# Reading an Interface Change by Change: A Minibinder Against a YafQ Family Toxin

## The starting design and how it sits

The target is a YafQ family toxin from Alphaproteobacteria, belonging to a type II toxin-antitoxin system; the sequence shown may be one domain of it. In such systems, a partner protein normally holds the toxin in check.

Target sequence: MRRLNATSRFRKDSARLERRGLSLEKMLRIVREIRLTGSPPVSTRPHILIGDWAGHLECHIAPDWLLIYQVDDNEVLLHRTGTHSDLFG

The binder is an 88-residue minibinder.

Starting design: MSNKKDFTSIIAVGDHIVMIRGNKDKKPKPYILPSIDNEASAKVYSPDNYSKKELKKILKKNRKEIIKAFKENGDKEGLKAFKAFMKQ

Folding the sequences together gives this model.
Amino acid sequence: MRRLNATSRFRKDSARLERRGLSLEKMLRIVREIRLTGSPPVSTRPHILIGDWAGHLECHIAPDWLLIYQVDDNEVLLHRTGTHSDLFG
Amino acid sequence: MSNKKDFTSIIAVGDHIVMIRGNKDKKPKPYILPSIDNEASAKVYSPDNYSKKELKKILKKNRKEIIKAFKENGDKEGLKAFKAFMKQ
Repeated sequence: MRRLNATSRFRKDSARLERRGLSLEKMLRIVREIRLTGSPPVSTRPHILIGDWAGHLECHIAPDWLLIYQVDDNEVLLHRTGTHSDLFG
Repeated sequence: MSNKKDFTSIIAVGDHIVMIRGNKDKKPKPYILPSIDNEASAKVYSPDNYSKKELKKILKKNRKEIIKAFKENGDKEGLKAFKAFMKQ
């Protein structure tokens, strides 16, 4: 199983979502799958990001709930999470 | 300018994910997502569903590994929050 780390910004993002009443449970289950297999469920539609986020992946925890992360054989690094507006807007 | 800092720290201990919600001014609240033997849906031990005493009992089993994981990740706020929760 891969190690798990998160950025300071991810920790703040997560707190913001919880203040809004969102349960992080669904995200944590998806993160666990990434730790096990290196990929989230196909239904989350993971894809490579470009530009400022080159080398990062994005997946959808829910229709307007994104997770930006990196993964290799040894580690999962969580960068950002939130709505499209939270992350890009 | 108010400088209020909420955070949610997340670490892995074995096949468990431990999450601790913290704030400088508030008591920390841990969540645990353990491995589930036979189901894709994970059971969450949270302060919404479990008493502080029950959560401490679960966390105590892995106290050393939890502290090590926070240190290895450089998550000083998460480590401080975990220790504060365990003292309550």

Nothing here is measured in a lab: the structures are modelled, and each effect is judged by how a structure prediction model scores the interface.

In the modelled complex, the binder lays two strands and several loops against the target's helices and a strand edge. On the first strand, binder Asp6 forms a salt bridge with target Arg19, Thr8 pairs backbone to backbone with target Arg11, and Ile10 sits among target Leu4, Phe10, Leu28 and Leu78. Ala12 lies against target Leu4 and Arg35. On the second strand, Ile17 and Met19 add greasy contacts, while Arg21 pairs with target Glu18. Further along, Asn73 on a helix reaches target Leu4 and Asn5, and Asp75 pairs with target Arg11.

Each round changes the reference, meaning the best design so far. The first reference is the starting design.

## Round 1: Ser35 to Glu with Asn73 to Ile

What happens when loop residue Ser35 becomes a longer, acidic Glu, and helix residue Asn73 becomes a greasy Ile?

Result: The pair is predicted to be severely damaging, so the reference stays. Ser35 hydrogen-bonds to target Arg32, while the Asn73 side chain hydrogen-bonds to the backbone of target Leu4 and rests on Asn5. The model finds no reliable placement for the variant. Ile cannot hydrogen-bond through its side chain, which may contribute, but the two changes are not separated.

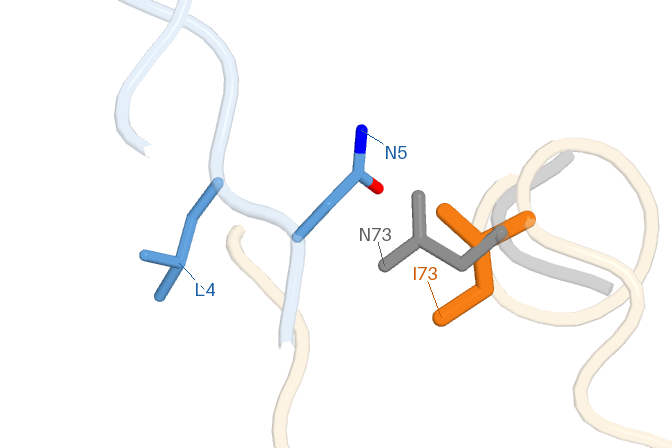
Asn73 to Ile beside target Leu4 and Asn5, with the old side chain in gray, the new one in orange and the target's residues in blue. The close-ups each come from a single predicted structure, whose polar contacts are dashed; the discussion ignores those that don't recur across predictions.

## Round 2: Asn73 to Lys

Can a long, positively charged Lys replace Asn73 on the helix?

Result: Predicted binding is far weaker, and the reference is kept. Asn73 holds the Leu4 backbone and touches Asn5 on the target; with Lys, the model gives no dependable pose in which to look for either contact. A likely reason is size, since Lys is much longer than the compact amide it replaces.

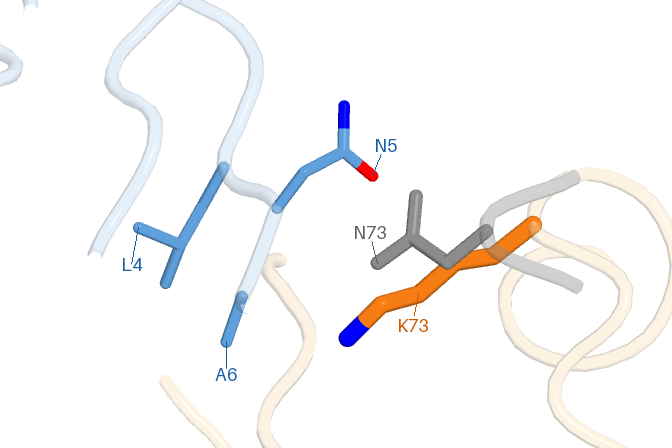
Asn73 to Lys, with target Leu4, Asn5 and Ala6.

## Round 3: Ala12 to Pro

How does the first strand respond when Ala12 becomes Pro?

Result: This change is predicted to strongly destabilize the complex, and the reference is unchanged. Ala12 packs against target Leu4 and Arg35, contacts that cannot be traced in the variant because its pose is unreliable. Pro's rigid ring has no backbone N-H to offer, so it probably disturbs the strand itself.

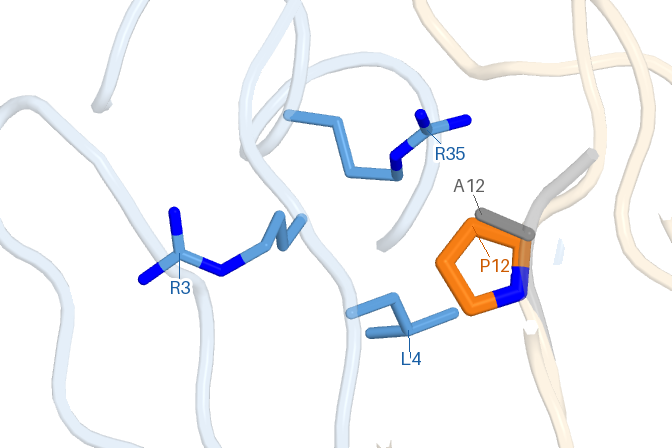
Ala12 to Pro, laid onto the earlier design's pose, near target Arg3, Leu4 and Arg35.

## Round 4: Ala42 to Tyr

What if small Ala42, in a loop, becomes a large aromatic Tyr?

Result: The change is predicted to be tolerated, with binding about level with the reference, which stays in place. The backbone of residue 42 hydrogen-bonds to target Arg29 before and after. Binder Ile36 also gains contact with target Arg32 and Leu36. The contact at this position probably depends little on the side chain, because the backbone makes it.

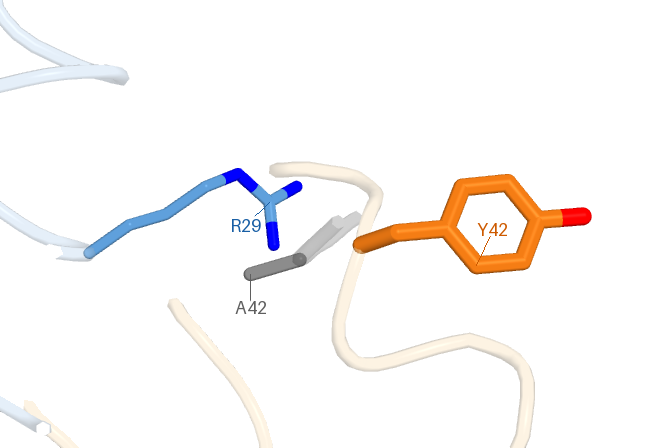
Ala42 to Tyr beside target Arg29.

## Round 5: Ala12 to Val

Does strand residue Ala12 have room to grow into Val, a modestly larger greasy side chain?

Result: Predicted binding is much weaker, and the reference remains. Ala12's contacts with target Leu4 and Arg35 give way to a placement the model cannot settle. Since Val is also nonpolar, its extra bulk is the likelier problem.

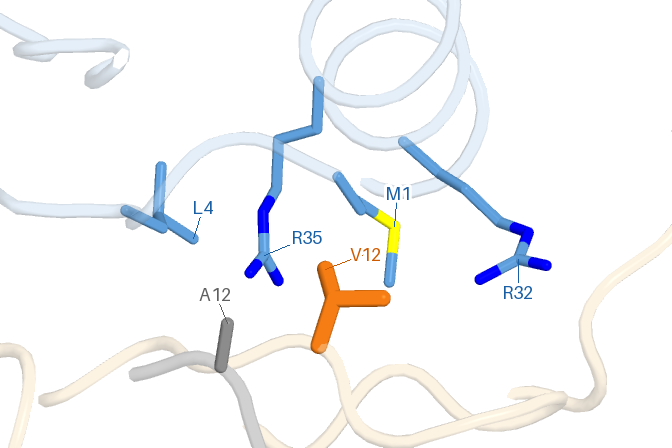
Ala12 to Val, with target Met1, Leu4, Arg32 and Arg35.

## Round 6: Asp6 to Tyr

On the first strand, can aromatic Tyr stand in for acidic Asp6?

Result: It is predicted to be highly damaging, and the reference holds. Asp6 packs against target Arg19 and forms a salt bridge with it. The variant has no trustworthy pose, and Tyr carries no negative charge with which to restore that bridge, a plausible cause of the loss.

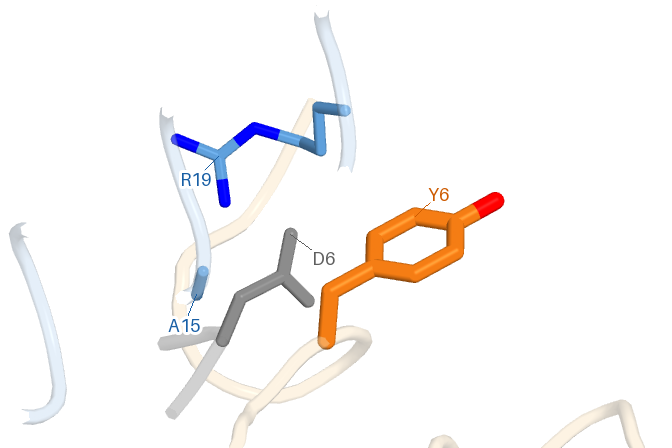
Asp6 to Tyr, with target Ala15 and Arg19.

## Round 7: Arg21 to Asn with Asp75 to Gln

What follows when Arg21 on the second strand and Asp75 in a loop both become neutral, polar residues?

Result: The pair is predicted to weaken binding, so neither change is carried forward. In the reference, Arg21 bridges to target Glu18 and Asp75 to target Arg11; the altered interface is not confidently placed. Losing both charges plausibly costs both bridges, though the share of each is unknown.

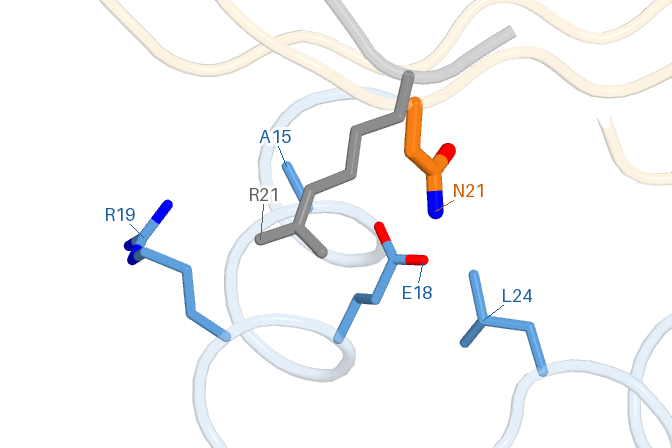
Arg21 to Asn, with target Ala15, Glu18, Arg19 and Leu24.

## Round 8: His16 to Gly with Asp48 to Lys

What is the effect of trimming His16, on the second strand, to Gly while loop residue Asp48 switches charge to Lys?

Result: Together the changes are predicted to be advantageous, and this design becomes the new reference. His16 has only slight contact with target Arg35, whereas the backbone of Gly16 hydrogen-bonds to it. Residue 48 has no steady target contact either way. Elsewhere, Lys29 bridges to target Glu18 and Ser46 bonds to Glu25, while Ile10 loses Leu28. Less bulk at residue 16 may help the backbone approach, but neither change is tested alone.

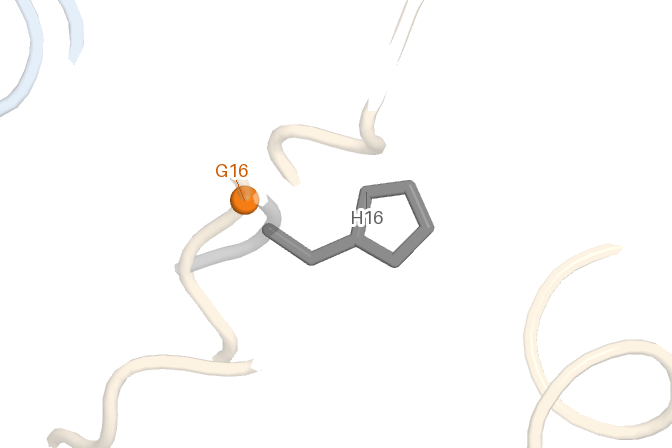
His16 to Gly, where no target residue is close enough to be drawn.

## Round 9: Ala12 to Gly with Ser46 to Ala

Can Ala12 shrink to Gly while Ser46, in a loop, loses its hydroxyl to become Ala?

Result: The complex is predicted to be greatly destabilized, and the reference stays. Ala12 now contacts target Leu4 and Arg35 only lightly, while Ser46 hydrogen-bonds to Glu25. No firm pose survives. Gly's flexibility may loosen the strand and Ala cannot make the Ser46 bond, but the pairing hides which matters more.

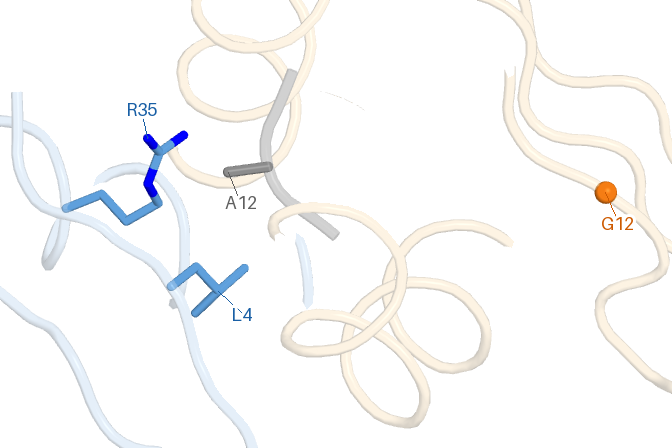
Ala12 to Gly, laid onto the earlier design's pose, with target Leu4 and Arg35.

## Round 10: Ala12 to Gln

Would a longer, polar but uncharged Gln suit position 12 on the first strand?

Result: Predicted binding is far weaker, leaving the reference as it is. Ala12's light contacts with target Leu4 and Arg35 are replaced by an uncertain arrangement. Gln is both bulkier and more polar than Ala, and either property may be unwelcome beside Leu4.

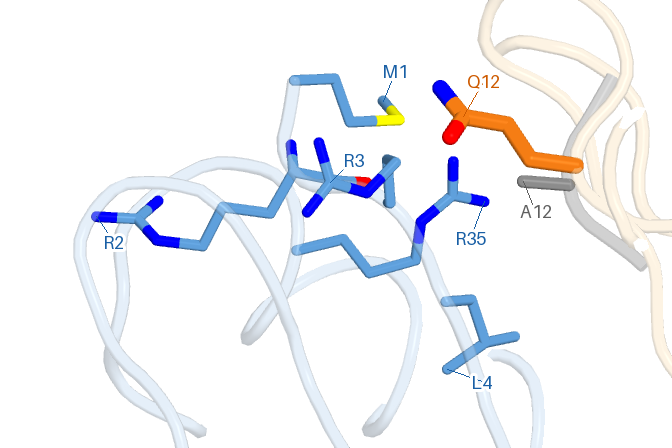
Ala12 to Gln, with target Met1, Arg2, Arg3, Leu4 and Arg35.

## Round 11: Ala12 to Arg

What does a long, positively charged Arg do at the same strand position?

Result: This too is predicted to be severely damaging, and the reference is retained. Again Ala12's light touch on target Leu4 and Arg35 is lost to an unreliable pose. Besides its length, Arg brings a positive charge near target Arg35, so repulsion may add to the trouble.

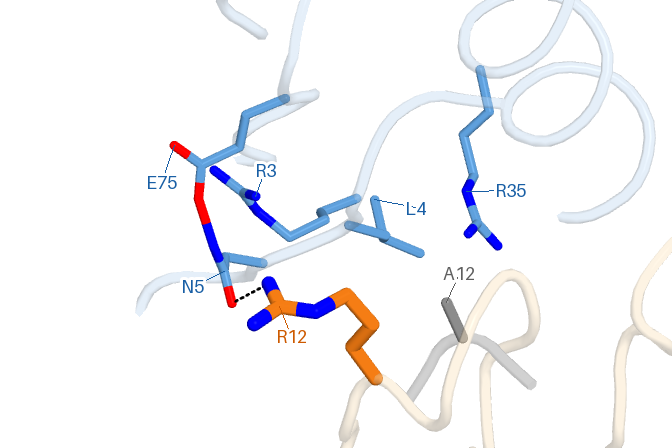
Ala12 to Arg, with target Arg3, Leu4, Asn5, Arg35 and Glu75.

## Round 12: Ile10 to Phe

Can aromatic Phe replace Ile10 in the middle of the first strand?

Result: Predicted binding is weaker, and the reference does not move. Ile10 packs on target Leu4; Phe10 instead meets target Phe10, Ser14, Met27 and Leu28. Thr8 gains Ala15, but Ser46 loses its bond to Glu25. Phe's larger, flat ring may force this rearrangement, though the local contacts alone do not explain why it scores worse.

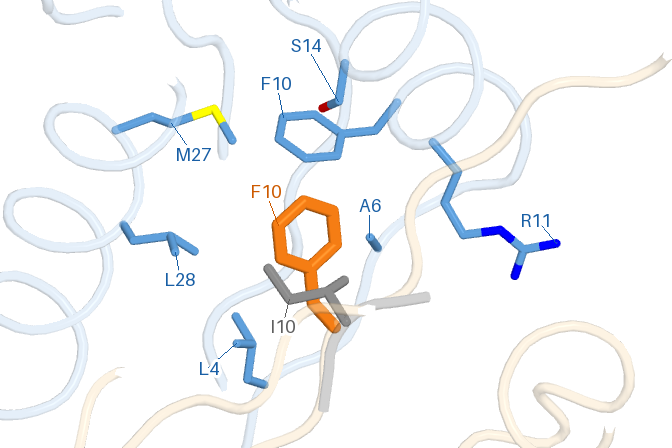
Ile10 to Phe, with target Leu4, Ala6, Phe10, Arg11, Ser14, Met27 and Leu28.

## Round 13: Leu33 to Ile with Asn73 to Tyr

How does the binder fare when loop residue Leu33 becomes its isomer Ile and helix residue Asn73 becomes bulky Tyr?

Result: The pair is predicted to be strongly damaging, so the reference stands. Residue 33 keeps target Leu28 but loses Arg32. Tyr73 hydrogen-bonds to the Leu4 backbone and packs on Arg3, replacing Asn73's faint contacts with Leu4 and Asn5. Pro34 loses a backbone bond to Arg32, yet other contacts appear. The contacts do not account for so large a drop, nor show which change drives it.

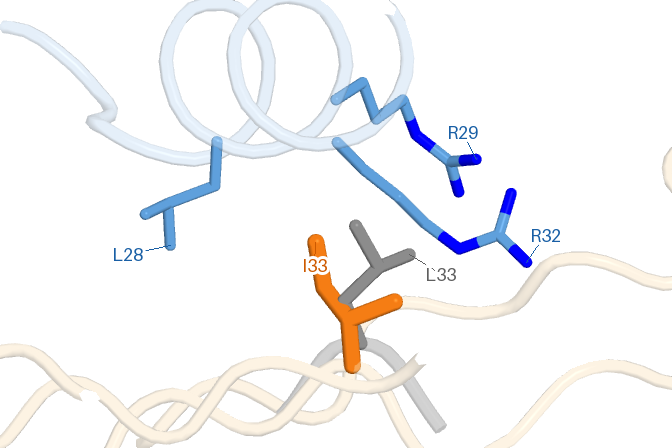
Leu33 to Ile, with target Leu28, Arg29 and Arg32.

## Round 14: Met19 to Ile

Is a shorter, branched Ile an adequate stand-in for flexible Met19 on the second strand?

Result: The change is predicted to destabilize the complex badly, and the reference is kept. Met19 packs against target Leu24, Met27 and Leu28, and the variant has no clear pose. Both residues are greasy, so the difference in shape and reach is the likelier reason.

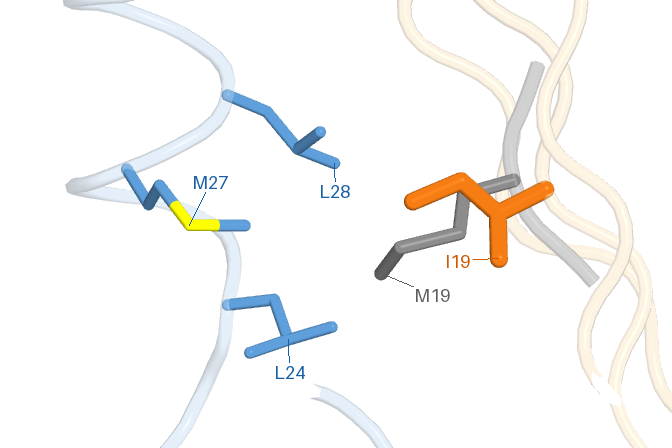
Met19 to Ile, with target Leu24, Met27 and Leu28.

## Round 15: Ile11 to Val

What comes of shortening Ile11, on the first strand, by one carbon to Val?

Result: Predicted binding is stronger, and the variant becomes the reference. Residue 11 merely grazes target Leu4 before and after. Its neighbor Ala12 packs more firmly on Leu4 and Arg35, and Asn73 on Asn5, while Gly16 loses its backbone bond to Arg35. The slimmer side chain may let the strand settle better, but its own contacts do not show why.

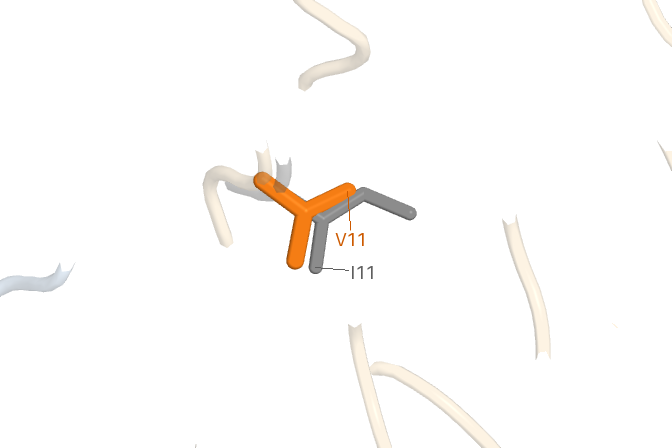
Ile11 to Val, where no target residue is close enough to be drawn.

## Round 16: Ile10 to Phe with Asp75 to Ser

What if strand residue Ile10 becomes Phe while Asp75, in a loop, becomes small, neutral Ser?

Result: This combination is predicted to be severely damaging, and the reference remains. Ile10 packs on target Leu4 and Leu78, and Asp75 bridges to Arg11; the variant's pose is too uncertain to trace either. Ser cannot replace the lost charge, and Phe10 alone is already unfavorable in round 12, but their shares here stay unresolved.

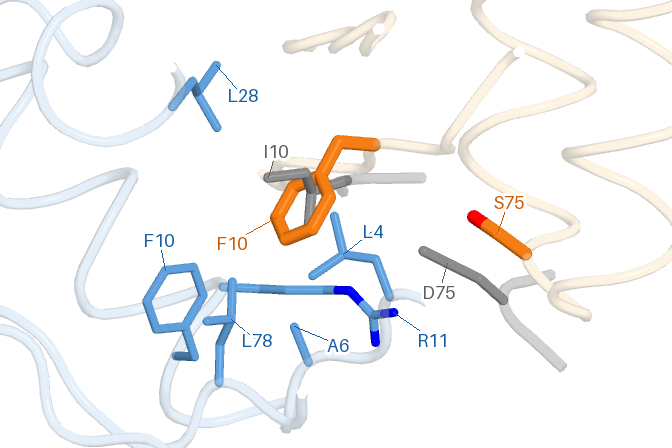
Ile10 to Phe in the design that also carries Asp75 to Ser, with target Leu4, Ala6, Phe10, Arg11, Leu28 and Leu78.

## Round 17: Thr8 to Val

Does the first strand gain or lose when Thr8 trades its hydroxyl for a methyl group, becoming Val?

Result: The change is predicted to be advantageous, and it is carried into a new reference. The backbone pairing with target Arg11 persists. Thr8's side-chain hydrogen bond to the Ala15 backbone disappears, but Val8 packs on Ser14, Ala15 and Leu24. A greasy side chain probably suits Ala15 and Leu24 better.

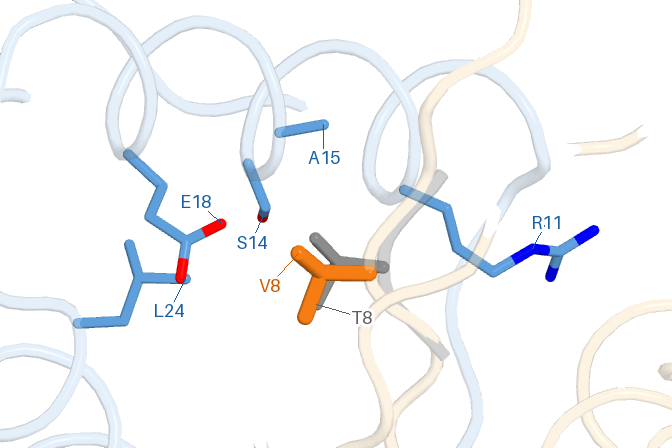
Thr8 to Val, with target Arg11, Ser14, Ala15, Glu18 and Leu24.

## Round 18: Ser41 to Asp with Asn73 to Lys

With loop residue Ser41 made acidic, how does Lys perform at helix position 73?

Result: Predicted binding is weaker, and the reference stays. Residue 41 has no steady target contact in either design. Lys73 keeps the bond to the Leu4 backbone and adds one to Asn5, but Phe7 loses Arg11, Val8 loses Leu24 and Ile10 loses Leu78. Those losses along the first strand may outweigh the local gain; which change causes them is unclear.

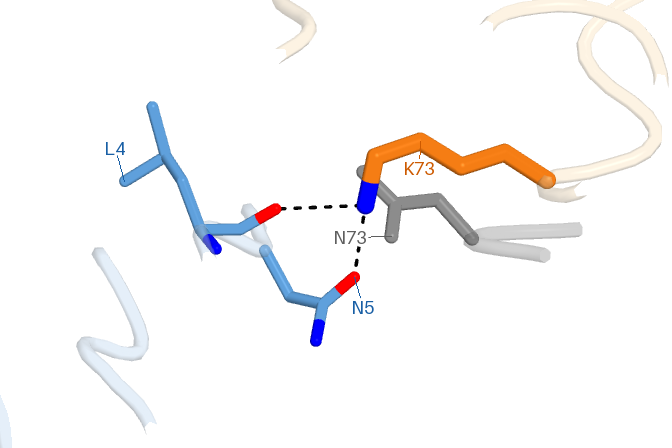
Asn73 to Lys, with target Leu4 and Asn5.

## The final design

The overall best is the round 17 design, carrying Thr8 to Val, Ile11 to Val, His16 to Gly and Asp48 to Lys. Its binding is predicted to be far stronger than the starting design's, with a confidently modelled interface.

Final design: MSNKKDFVSIVAVGDGIVMIRGNKDKKPKPYILPSIDNEASAKVYSPKNYSKKELKKILKKNRKEIIKAFKENGDKEGLKAFKAFMKQ

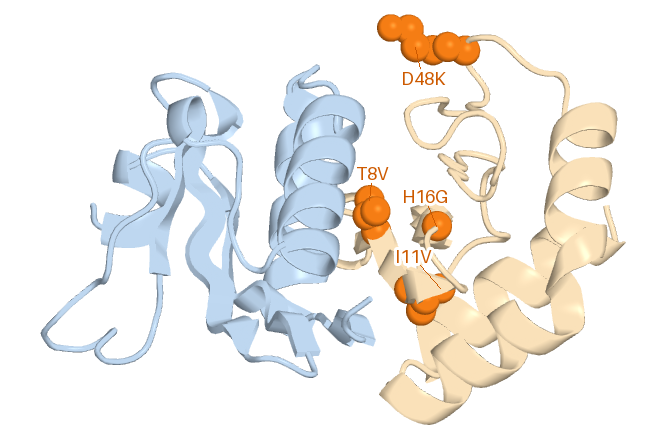
The whole final complex, with the target in pale blue, the binder in pale orange and the side chains that differ from the start as orange spheres.

## What this target wants from a binder

The predictions favor a close-fitting first strand. Position 12 wants Ala: Pro, Val, Gln and Arg each fare far worse alone, as does Gly alongside Ser46 to Ala. Position 8 favors greasy Val over Thr, and position 10 favors Ile over Phe. On the second strand, Met19 is preferred to Ile against target Leu24, Met27 and Leu28.

Charge should be matched. Asp6 suits target Arg19, and replacing it with Tyr is costly. Arg21 opposite Glu18 and Asp75 opposite Arg11 look worth keeping, although they are tested only in combinations.

At position 73, compact Asn is the safest choice. Lys alone is strongly unfavorable in the starting design, while Lys, Ile and Tyr all do worse in pairs. Keeping the hydrogen bond to Leu4 is evidently not enough.

Some positions are more forgiving: Ala42 tolerates Tyr, as its backbone makes the contact. Gly16 and Lys48 help as a pair, with credit unassigned. The predictions therefore favor small or greasy residues along the strands and opposite charges at the salt bridges, and advise against added bulk at position 12.